# Designing a nanobody against a Staphylococcus aureus pathogenicity island protein

Target, a pathogenicity island protein from Staphylococcus aureus: MRKQVIITKTVVGWYNIKDTQHNLMLNIPPKVFEHYFPDVSKDVQVACLEMDLSKITEIKIRKR

Starting nanobody, numbered sequentially along its chain: QVQLVESGGGSVQAGGSLRLSCAASGYIDGNSIFAWFRQAPGKGDERVAVILRAFGATNYADSVKGRFTISQDNAKNTVYLQMNSLKPEDTALYYCASARISDGEVEVENWGQGTQVTVSS

In silico complex, binder last:
Amino acid sequence: MRKQVIITKTVVGWYNIKDTQHNLMLNIPPKVFEHYFPDVSKDVQVACLEMDLSKITEIKIRKR
Amino acid sequence: QVQLVESGGGSVQAGGSLRLSCAASGYIDGNSIFAWFRQAPGKGDERVAVILRAFGATNYADSVKGRFTISQDNAKNTVYLQMNSLKPEDTALYYCASARISDGEVEVENWGQGTQVTVSS
């Protein structure tokens, strides 16, 4: 799922990712962001770009 | 903290359809992930479908791609699994799970009790 999103990086380094319709926001730390979106520059502070959001759904969900 | 209640299971003939529901209560936000798992007798759990709350991004097991659809109704905090073209090998206990995105691999925080789906040929 490729989607236009707005990325905002906070002063503490977390990433807020929301669609252009300002629905629910995904808020993730830099380690998780850099793991799933390595092609996005680490220097980004505010950007509007296209991302493949399906990559996050590849995260392993453990039973325990 | 999140509680999950499944419904919609039952018996159908091969080729039929069922729609499962998972009603969620408690704290749910954009970092929430919902998944459907199934367990057939004598087999381990299979992750069938995943949906990310924030964007509705989805992923499916290869065994169900093109036949099953996960969806959500954010106003009702309910996740659905539409199961079409059912096969006898789809017979299993289906249960939903919730988790949250964090600093790595994600463990299920909450499980539903499950709903049985039986597909006869």
């Amino acid at each position: 799922m490729r989607k236009q999103v707005i990325i905002t990086k906070t002063v503490v380094g977390w990433y807020n990712i929301k669609d252009t319709q300002h629905n629910l926001m995904l808020n993730i730390p830099p380690k998780v962001f850099e793991h799933y979106f390595p092609d996005v520059s680490k220097d980004v502070q505010v950007a509007c770009l296209e991302m493949d959001l399906s990559k996050i759904t590849e995260i392993k969900i453990r039973k325990r | 903290q999140v509680q999950l209640v499944e419904s919609g299971g039952g018996s159908v003939q091969a080729g039929g359809s069922l729609r499962l529901s998972c009603a969620a209560s408690g704290y749910i936000d954009g970092n929430s992930i919902f998944a459907w798992f199934r367990q057939a007798p004598g087999k381990g759990d299979e992750r069938v479908a995943v949906i990310l709350r924030a964007f509705g991004a989805t992923n499916y097991a290869d065994s169900v791609k093109g036949r099953f659809t996960i969806s959500q109704d954010n106003a009702k905090n309910t996740v659905y699994l539409q199961m079409n073209s059912l096969k006898p090998e789809d017979t299993a206990l289906y249960y939903c799970a919730s988790a949250r995105i964090s600093d790595g691999e994600v463990e299920v925080e909450n499980w539903g009790q499950g709903t049985q789906v039986t597909v006869s040929s």

Every structure and binding effect here is a computed prediction, not a laboratory measurement.

## 1. G104E

We begin in the binder's CDR3 with G104E, which ranks far higher than the starting design. Glycine only grazes the target's V32 and I59. Glutamate rests against H35 in a target helix, and its backbone hydrogen-bonds to neighboring Y36. That added foothold probably explains the gain. We carry this design forward as the reference, our best so far.

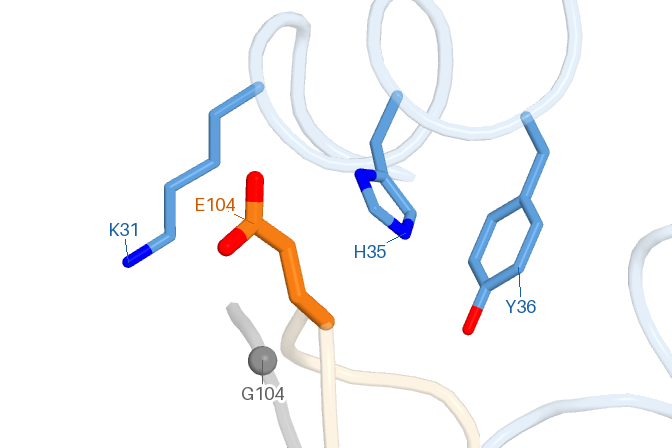
G104E near the target's K31, H35 and Y36, with the old side chain gray, the new one orange and target residues blue. In every panel, a dashed line is a polar contact in that particular model; only those that persist from model to model count as bonds in the text.

## 2. G30P + I101Q

With G30P in CDR1 and I101Q in CDR3, the design ranks far lower, and its placement on the target becomes uncertain. In the reference, binder I101 sits against the target's I56 and I59, greasy partners for a polar glutamine. Proline also restricts a backbone that glycine leaves flexible. Either could be responsible.

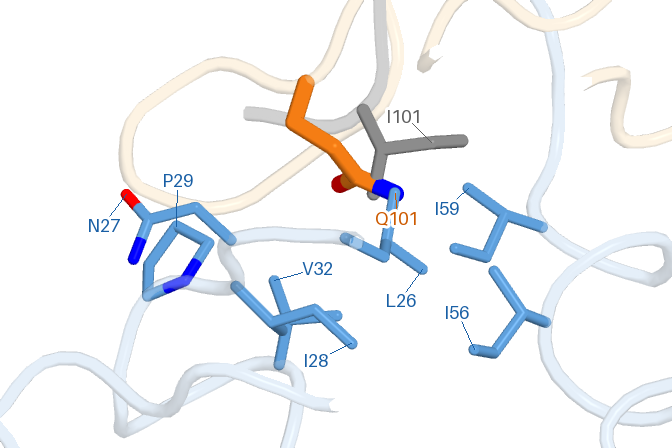
I101Q among target residues including L26, I56 and I59.

## 3. V106E + E107Q

This CDR3 pair is predicted to bind more weakly. Binder V106 normally nestles against the target's I59 and I61 and pairs its backbone with K60 and R62, while binder E107 forms a salt bridge with R62. Both replacements merely brush R62. Nonpolar contact, backbone pairing and charge pairing vanish together, so we cannot divide the blame.

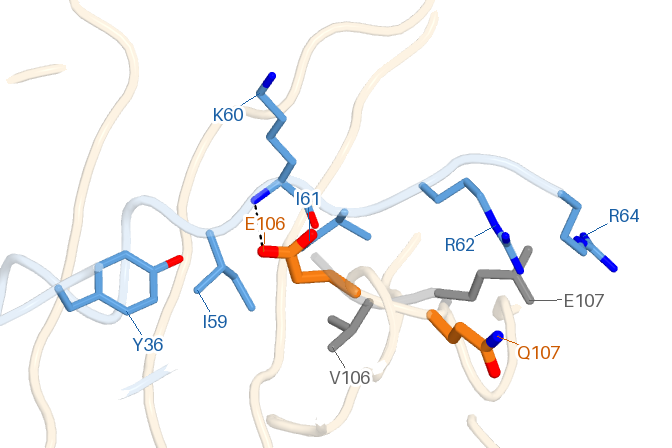
V106E + E107Q beside the target's I59, K60, I61 and R62.

## 4. A57P

A57P, in CDR2, leaves predicted affinity about the same. Proline's ring turns alanine's glancing contacts with the target's M1, L53 and T57 into firmer ones, while binder R53 loses target L24. More local contact brings no clear gain, and we keep the reference.

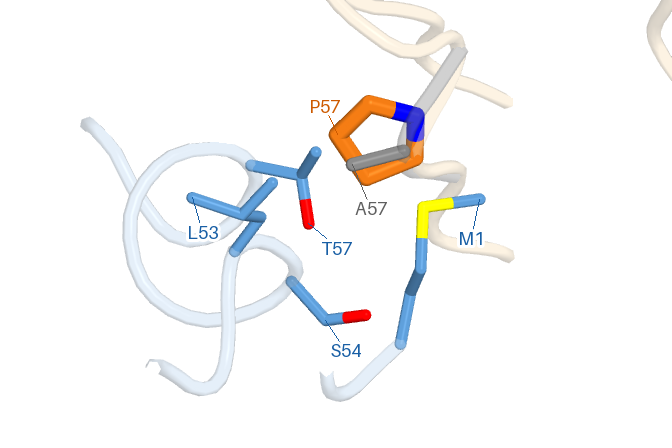
A57P with the target's M1, L53, S54 and T57.

## 5. V50I

The ranking hardly moves with V50I, also in CDR2. Valine only skims target T57, whereas the longer isoleucine reaches target I61. There seems to be room for the extra carbon but little reward, and the mutation is not retained.

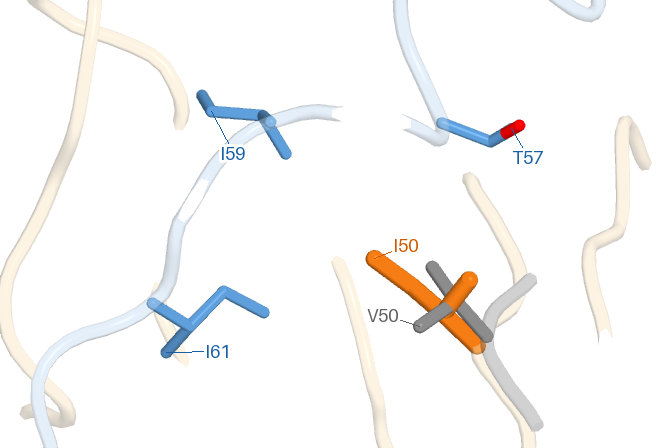
V50I near the target's T57, I59 and I61.

## 6. N31I

Now we try N31I in CDR1, and the modelled interface deteriorates. The binder's asparagine hydrogen-bonds to the backbone of N27, on a target strand. Isoleucine's side chain cannot make that bond and finds no lasting contact, which plausibly explains the loss.

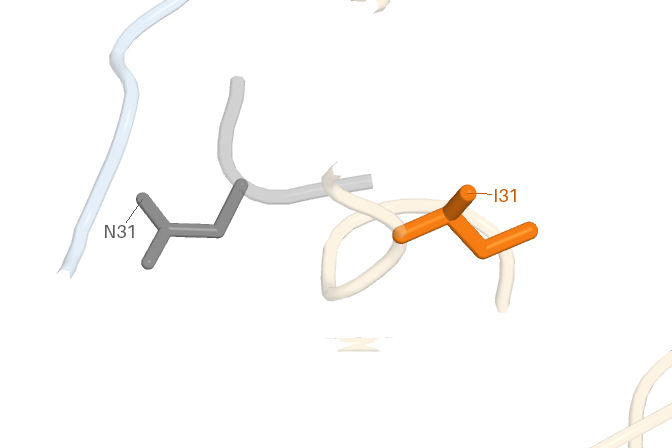
N31I, with the old binder laid onto the new pose and no target residue near enough to draw.

## 7. N31T

N31T is predicted to bind much more weakly than the reference. Threonine has a hydroxyl, yet it too loses the bond to target N27, and the salt bridge from binder D45 to target K63 disappears as well. Being polar is apparently not enough here.

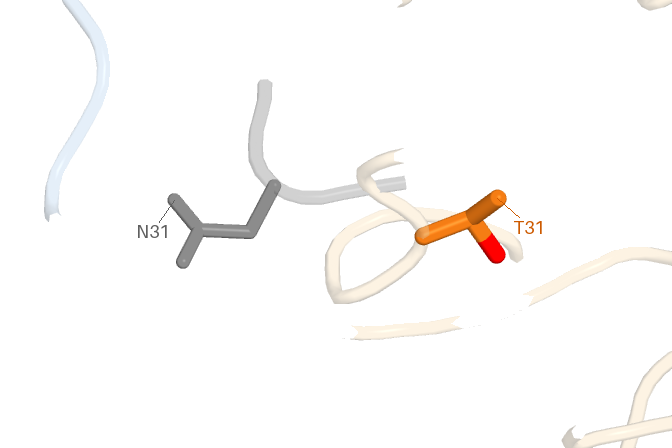
N31T, with the old binder overlaid on the new pose and no target residue within drawing range.

## 8. N31S + G56H

Combining N31S with G56H in CDR2 ranks far lower and yields no reliable binding arrangement. We remove the asparagine that holds target N27 and put a bulky ring where glycine just grazes target M1. This trial cannot separate the two effects.

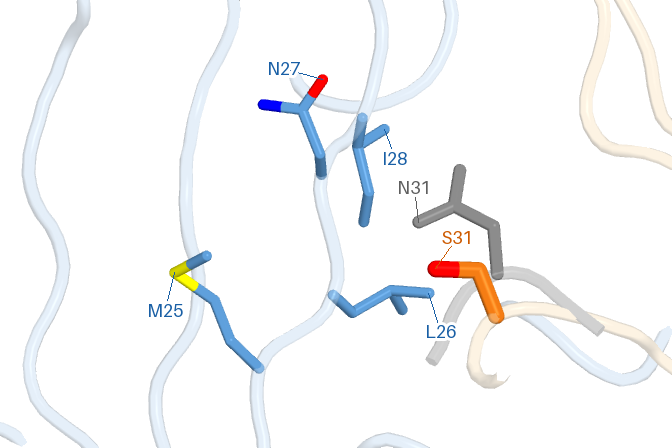
N31S beside the target's M25, L26, N27 and I28.

## 9. F55R + V106T

Predicted affinity is far lower for F55R + V106T, and the complex cannot be placed with confidence. In the reference, CDR2's F55 lies against the target's I17, K18, D19, L26 and L53, and binder V106 against I59 and I61. Each mutation makes a nonpolar contact residue more polar, so both are suspects.

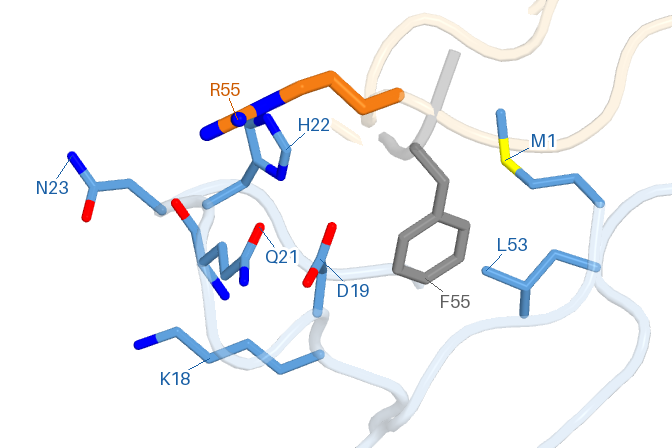
F55R, with the variant laid onto the earlier design's pose, near target residues including K18, D19 and L53.

## 10. E104I + V106M

Back in CDR3, E104I + V106M ranks lower. Isoleucine touches the target's K31, V32 and H35 but lacks the backbone hydrogen bond to Y36. Methionine keeps valine's contacts and backbone pairing, though binder E107 loses its close fit against target R62. The missing bond may matter, but neither mutation is tested alone.

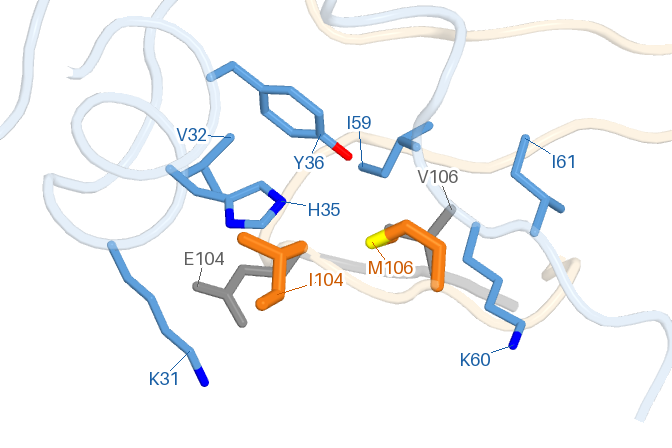
E104I + V106M with target residues including H35, Y36, I59 and I61.

## 11. N31S

With N31S by itself, the modelled interface deteriorates sharply. Serine, shorter than asparagine, loses the bond to target N27 and holds no stable contact. This mutation alone could therefore account for trial 8, which leaves the effect of G56H unknown.

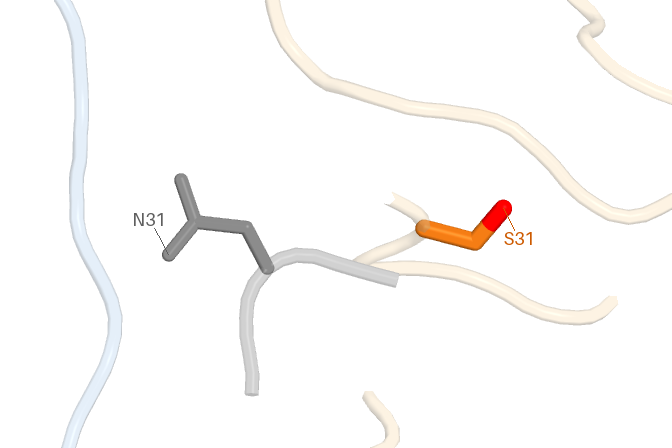
N31S, with the old binder superposed on the new pose and no target residue close enough to show.

## 12. V106T

V106T alone is predicted to bind far more weakly. Here we swap just a methyl for a hydroxyl. The backbone bonds to the target's K60 and R62 survive, but the side chain's fit against I59 and I61 does not. Backbone pairing seems to need nonpolar support, and this loss could explain trial 9 without F55R.

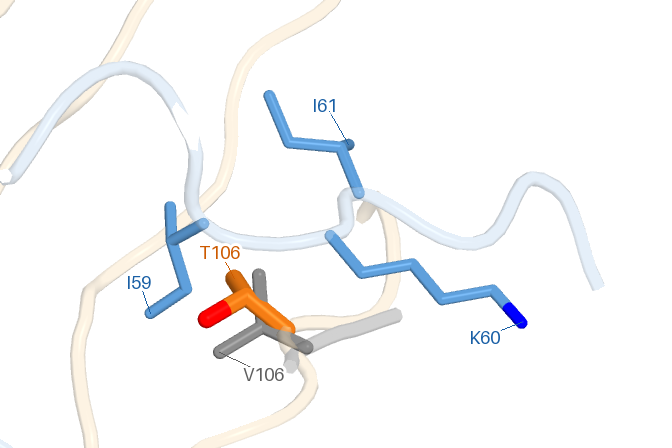
V106T next to the target's I59, K60 and I61.

## 13. G30Y + L52F

G30Y + L52F, enlarging residues in CDR1 and CDR2, ranks far lower. Tyrosine gains contact with target L24, while phenylalanine abandons leucine's partner, target L26, for I56, T57 and I59. The binder's framework R47 also loses its hydrogen bond to the target's I59 backbone. The added bulk may be displacing a better fit.

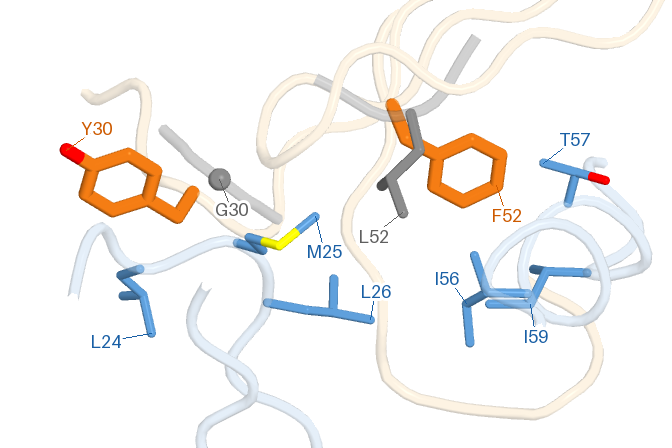
G30Y + L52F among target residues including L24, L26, I56 and I59.

## 14. A57P + S102W

Predicted affinity is higher with A57P + S102W, and this becomes the reference. Proline again settles against the target's M1, L53 and T57. Since it makes little difference alone in trial 4, the gain points to CDR3's tryptophan or to the combination. Yet tryptophan only brushes the target's P29, K31 and V32, so its own contacts do not explain the result.

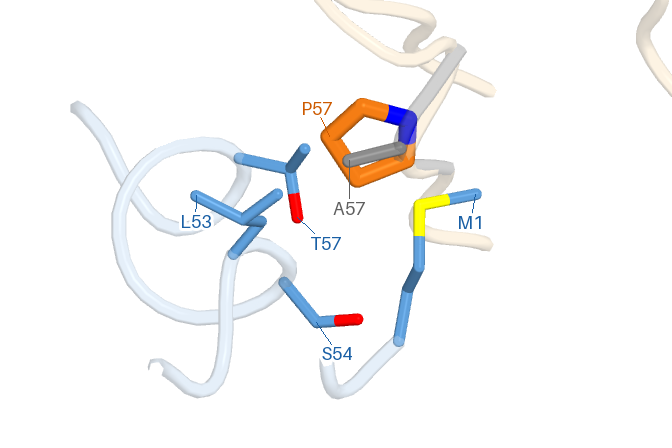
A57P alongside the target's M1, L53, S54 and T57.

## 15. F55H + D103S

Against our new reference, F55H + D103S is predicted to bind much more weakly. Histidine gains hydrogen bonds with the target's K3 and I17 but gives up phenylalanine's contacts with V5 and M25. In CDR3, serine forfeits aspartate's salt bridge to target K31. Either loss may outweigh the new bonds.

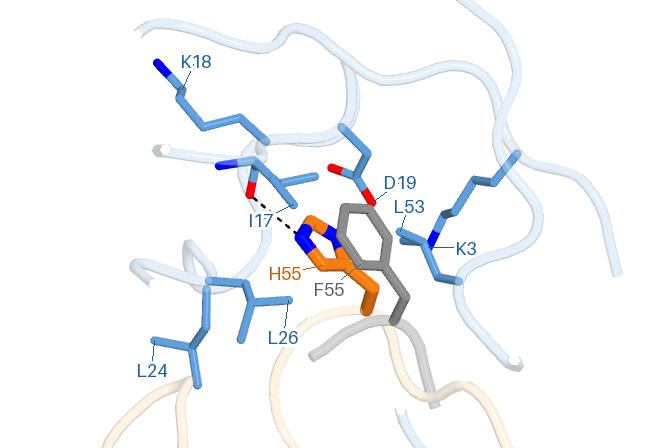
F55H with target residues including K3, I17, D19 and L53.

## 16. V106E

V106E on its own ranks far lower. Glutamate preserves the backbone pairing with the target's K60 and R62 and still touches I59, but loses I61. As with threonine, a polar group seems poorly suited to these isoleucines, even with positive target residues nearby.

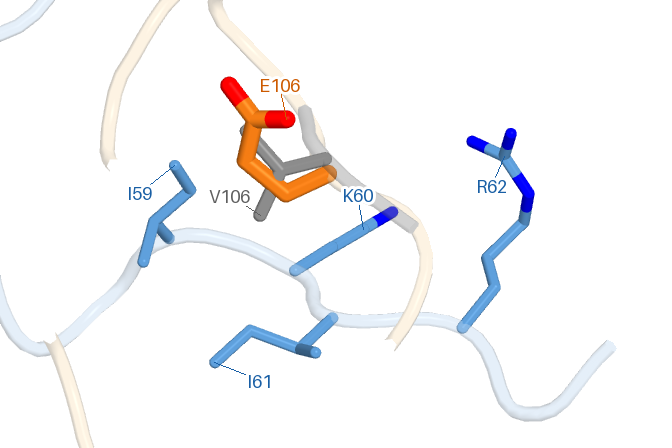
V106E beside the target's I59, K60, I61 and R62.

## 17. L52P + I101R

The modelled interface deteriorates greatly with L52P + I101R. Proline moves from leucine's partner, target L26, to I59. Arginine touches the target's L26 and I59 but loses isoleucine's contact with I56. A constrained CDR2 backbone or a charge among nonpolar residues could each be costly.

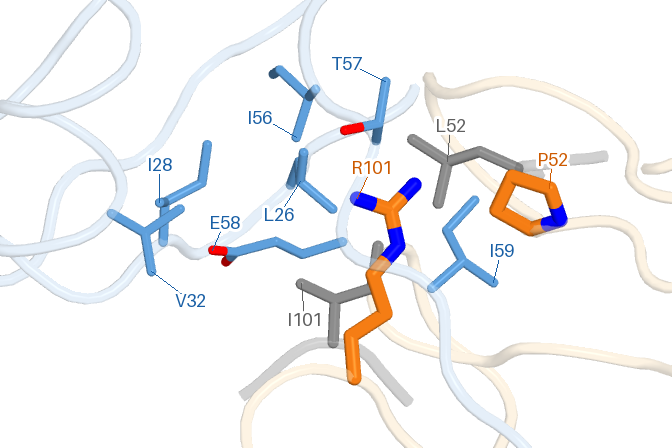
L52P + I101R near target residues including L26, I56 and I59.

## 18. G56A

G56A, in CDR2, ranks about level with the reference. Like glycine, alanine makes only faint contact with target M1. The methyl appears tolerated without adding anything, so we keep glycine.

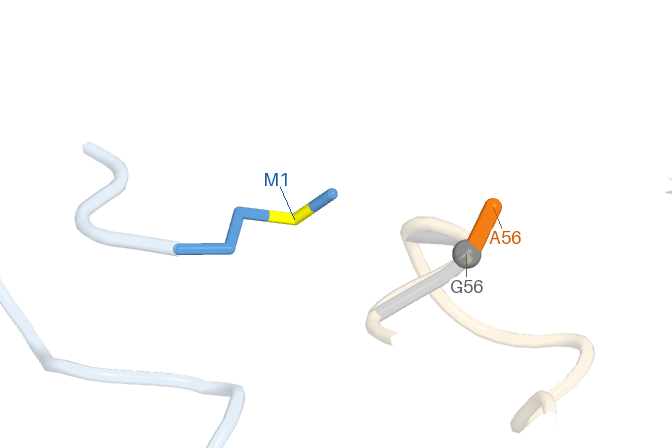
G56A next to the target's M1.

## 19. N31Q

For N31Q, predicted affinity is far lower. Glutamine offers asparagine's amide on a chain longer by one carbon, yet the bond to target N27 is lost, as is binder E104's bond to target Y36. Together with the other substitutions here, this suggests that both the amide and its reach matter.

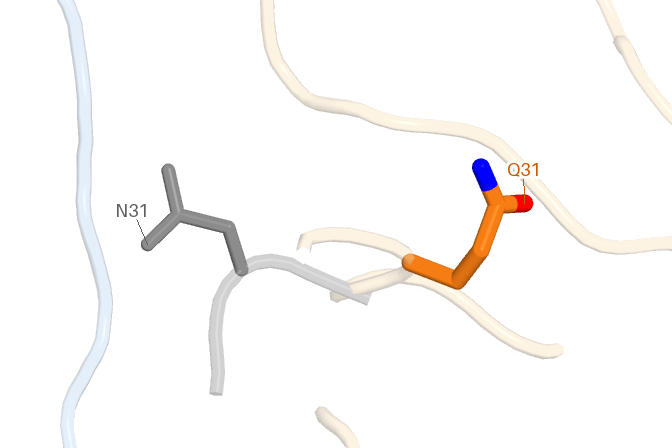
N31Q, with the old binder placed on the new pose and no target residue near enough to appear.

## What this target wants

Our best design comes from trial 14 and carries A57P + S102W + G104E. It ranks far higher than the start, with a confidently modelled interface.

Its sequence is: QVQLVESGGGSVQAGGSLRLSCAASGYIDGNSIFAWFRQAPGKGDERVAVILRAFGPTNYADSVKGRFTISQDNAKNTVYLQMNSLKPEDTALYYCASARIWDEEVEVENWGQGTQVTVSS

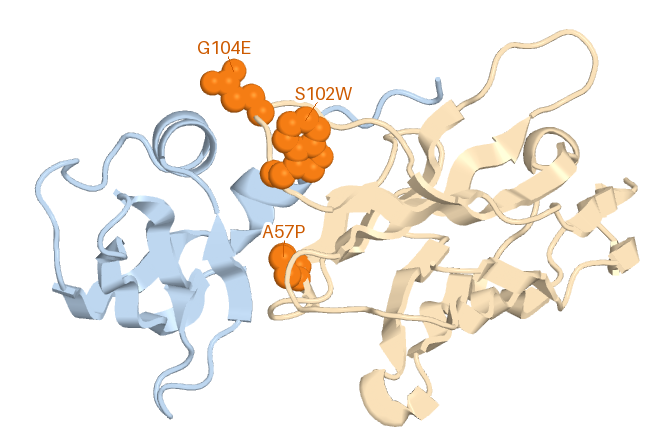
The final complex, with the target pale blue, the binder pale orange and side chains that differ from the start as orange spheres.

The predictions favor a CDR3 that pairs its backbone with the target's K60 and R62, supported by nonpolar V106 against the target's I59 and I61. They favor glutamate over glycine at binder position 104, reaching the target's H35 and Y36, and asparagine at binder position 31, bonded to the target's N27 backbone. These preferences rest on single mutations.

Paired mutations give more tentative support to keeping the binder's L52, F55 and I101 nonpolar and their present size, D103 and E107 acidic opposite the target's K31 and R62, and P57 together with W102. Binder D45 and E105 also form salt bridges, with the target's K63 and R62, but remain untested.

What the predictions discourage most clearly is a polar side chain at binder position 106, or replacing binder N31, even with a close relative. Modest additions at binder positions 50 and 56 are tolerated but bring no predicted gain.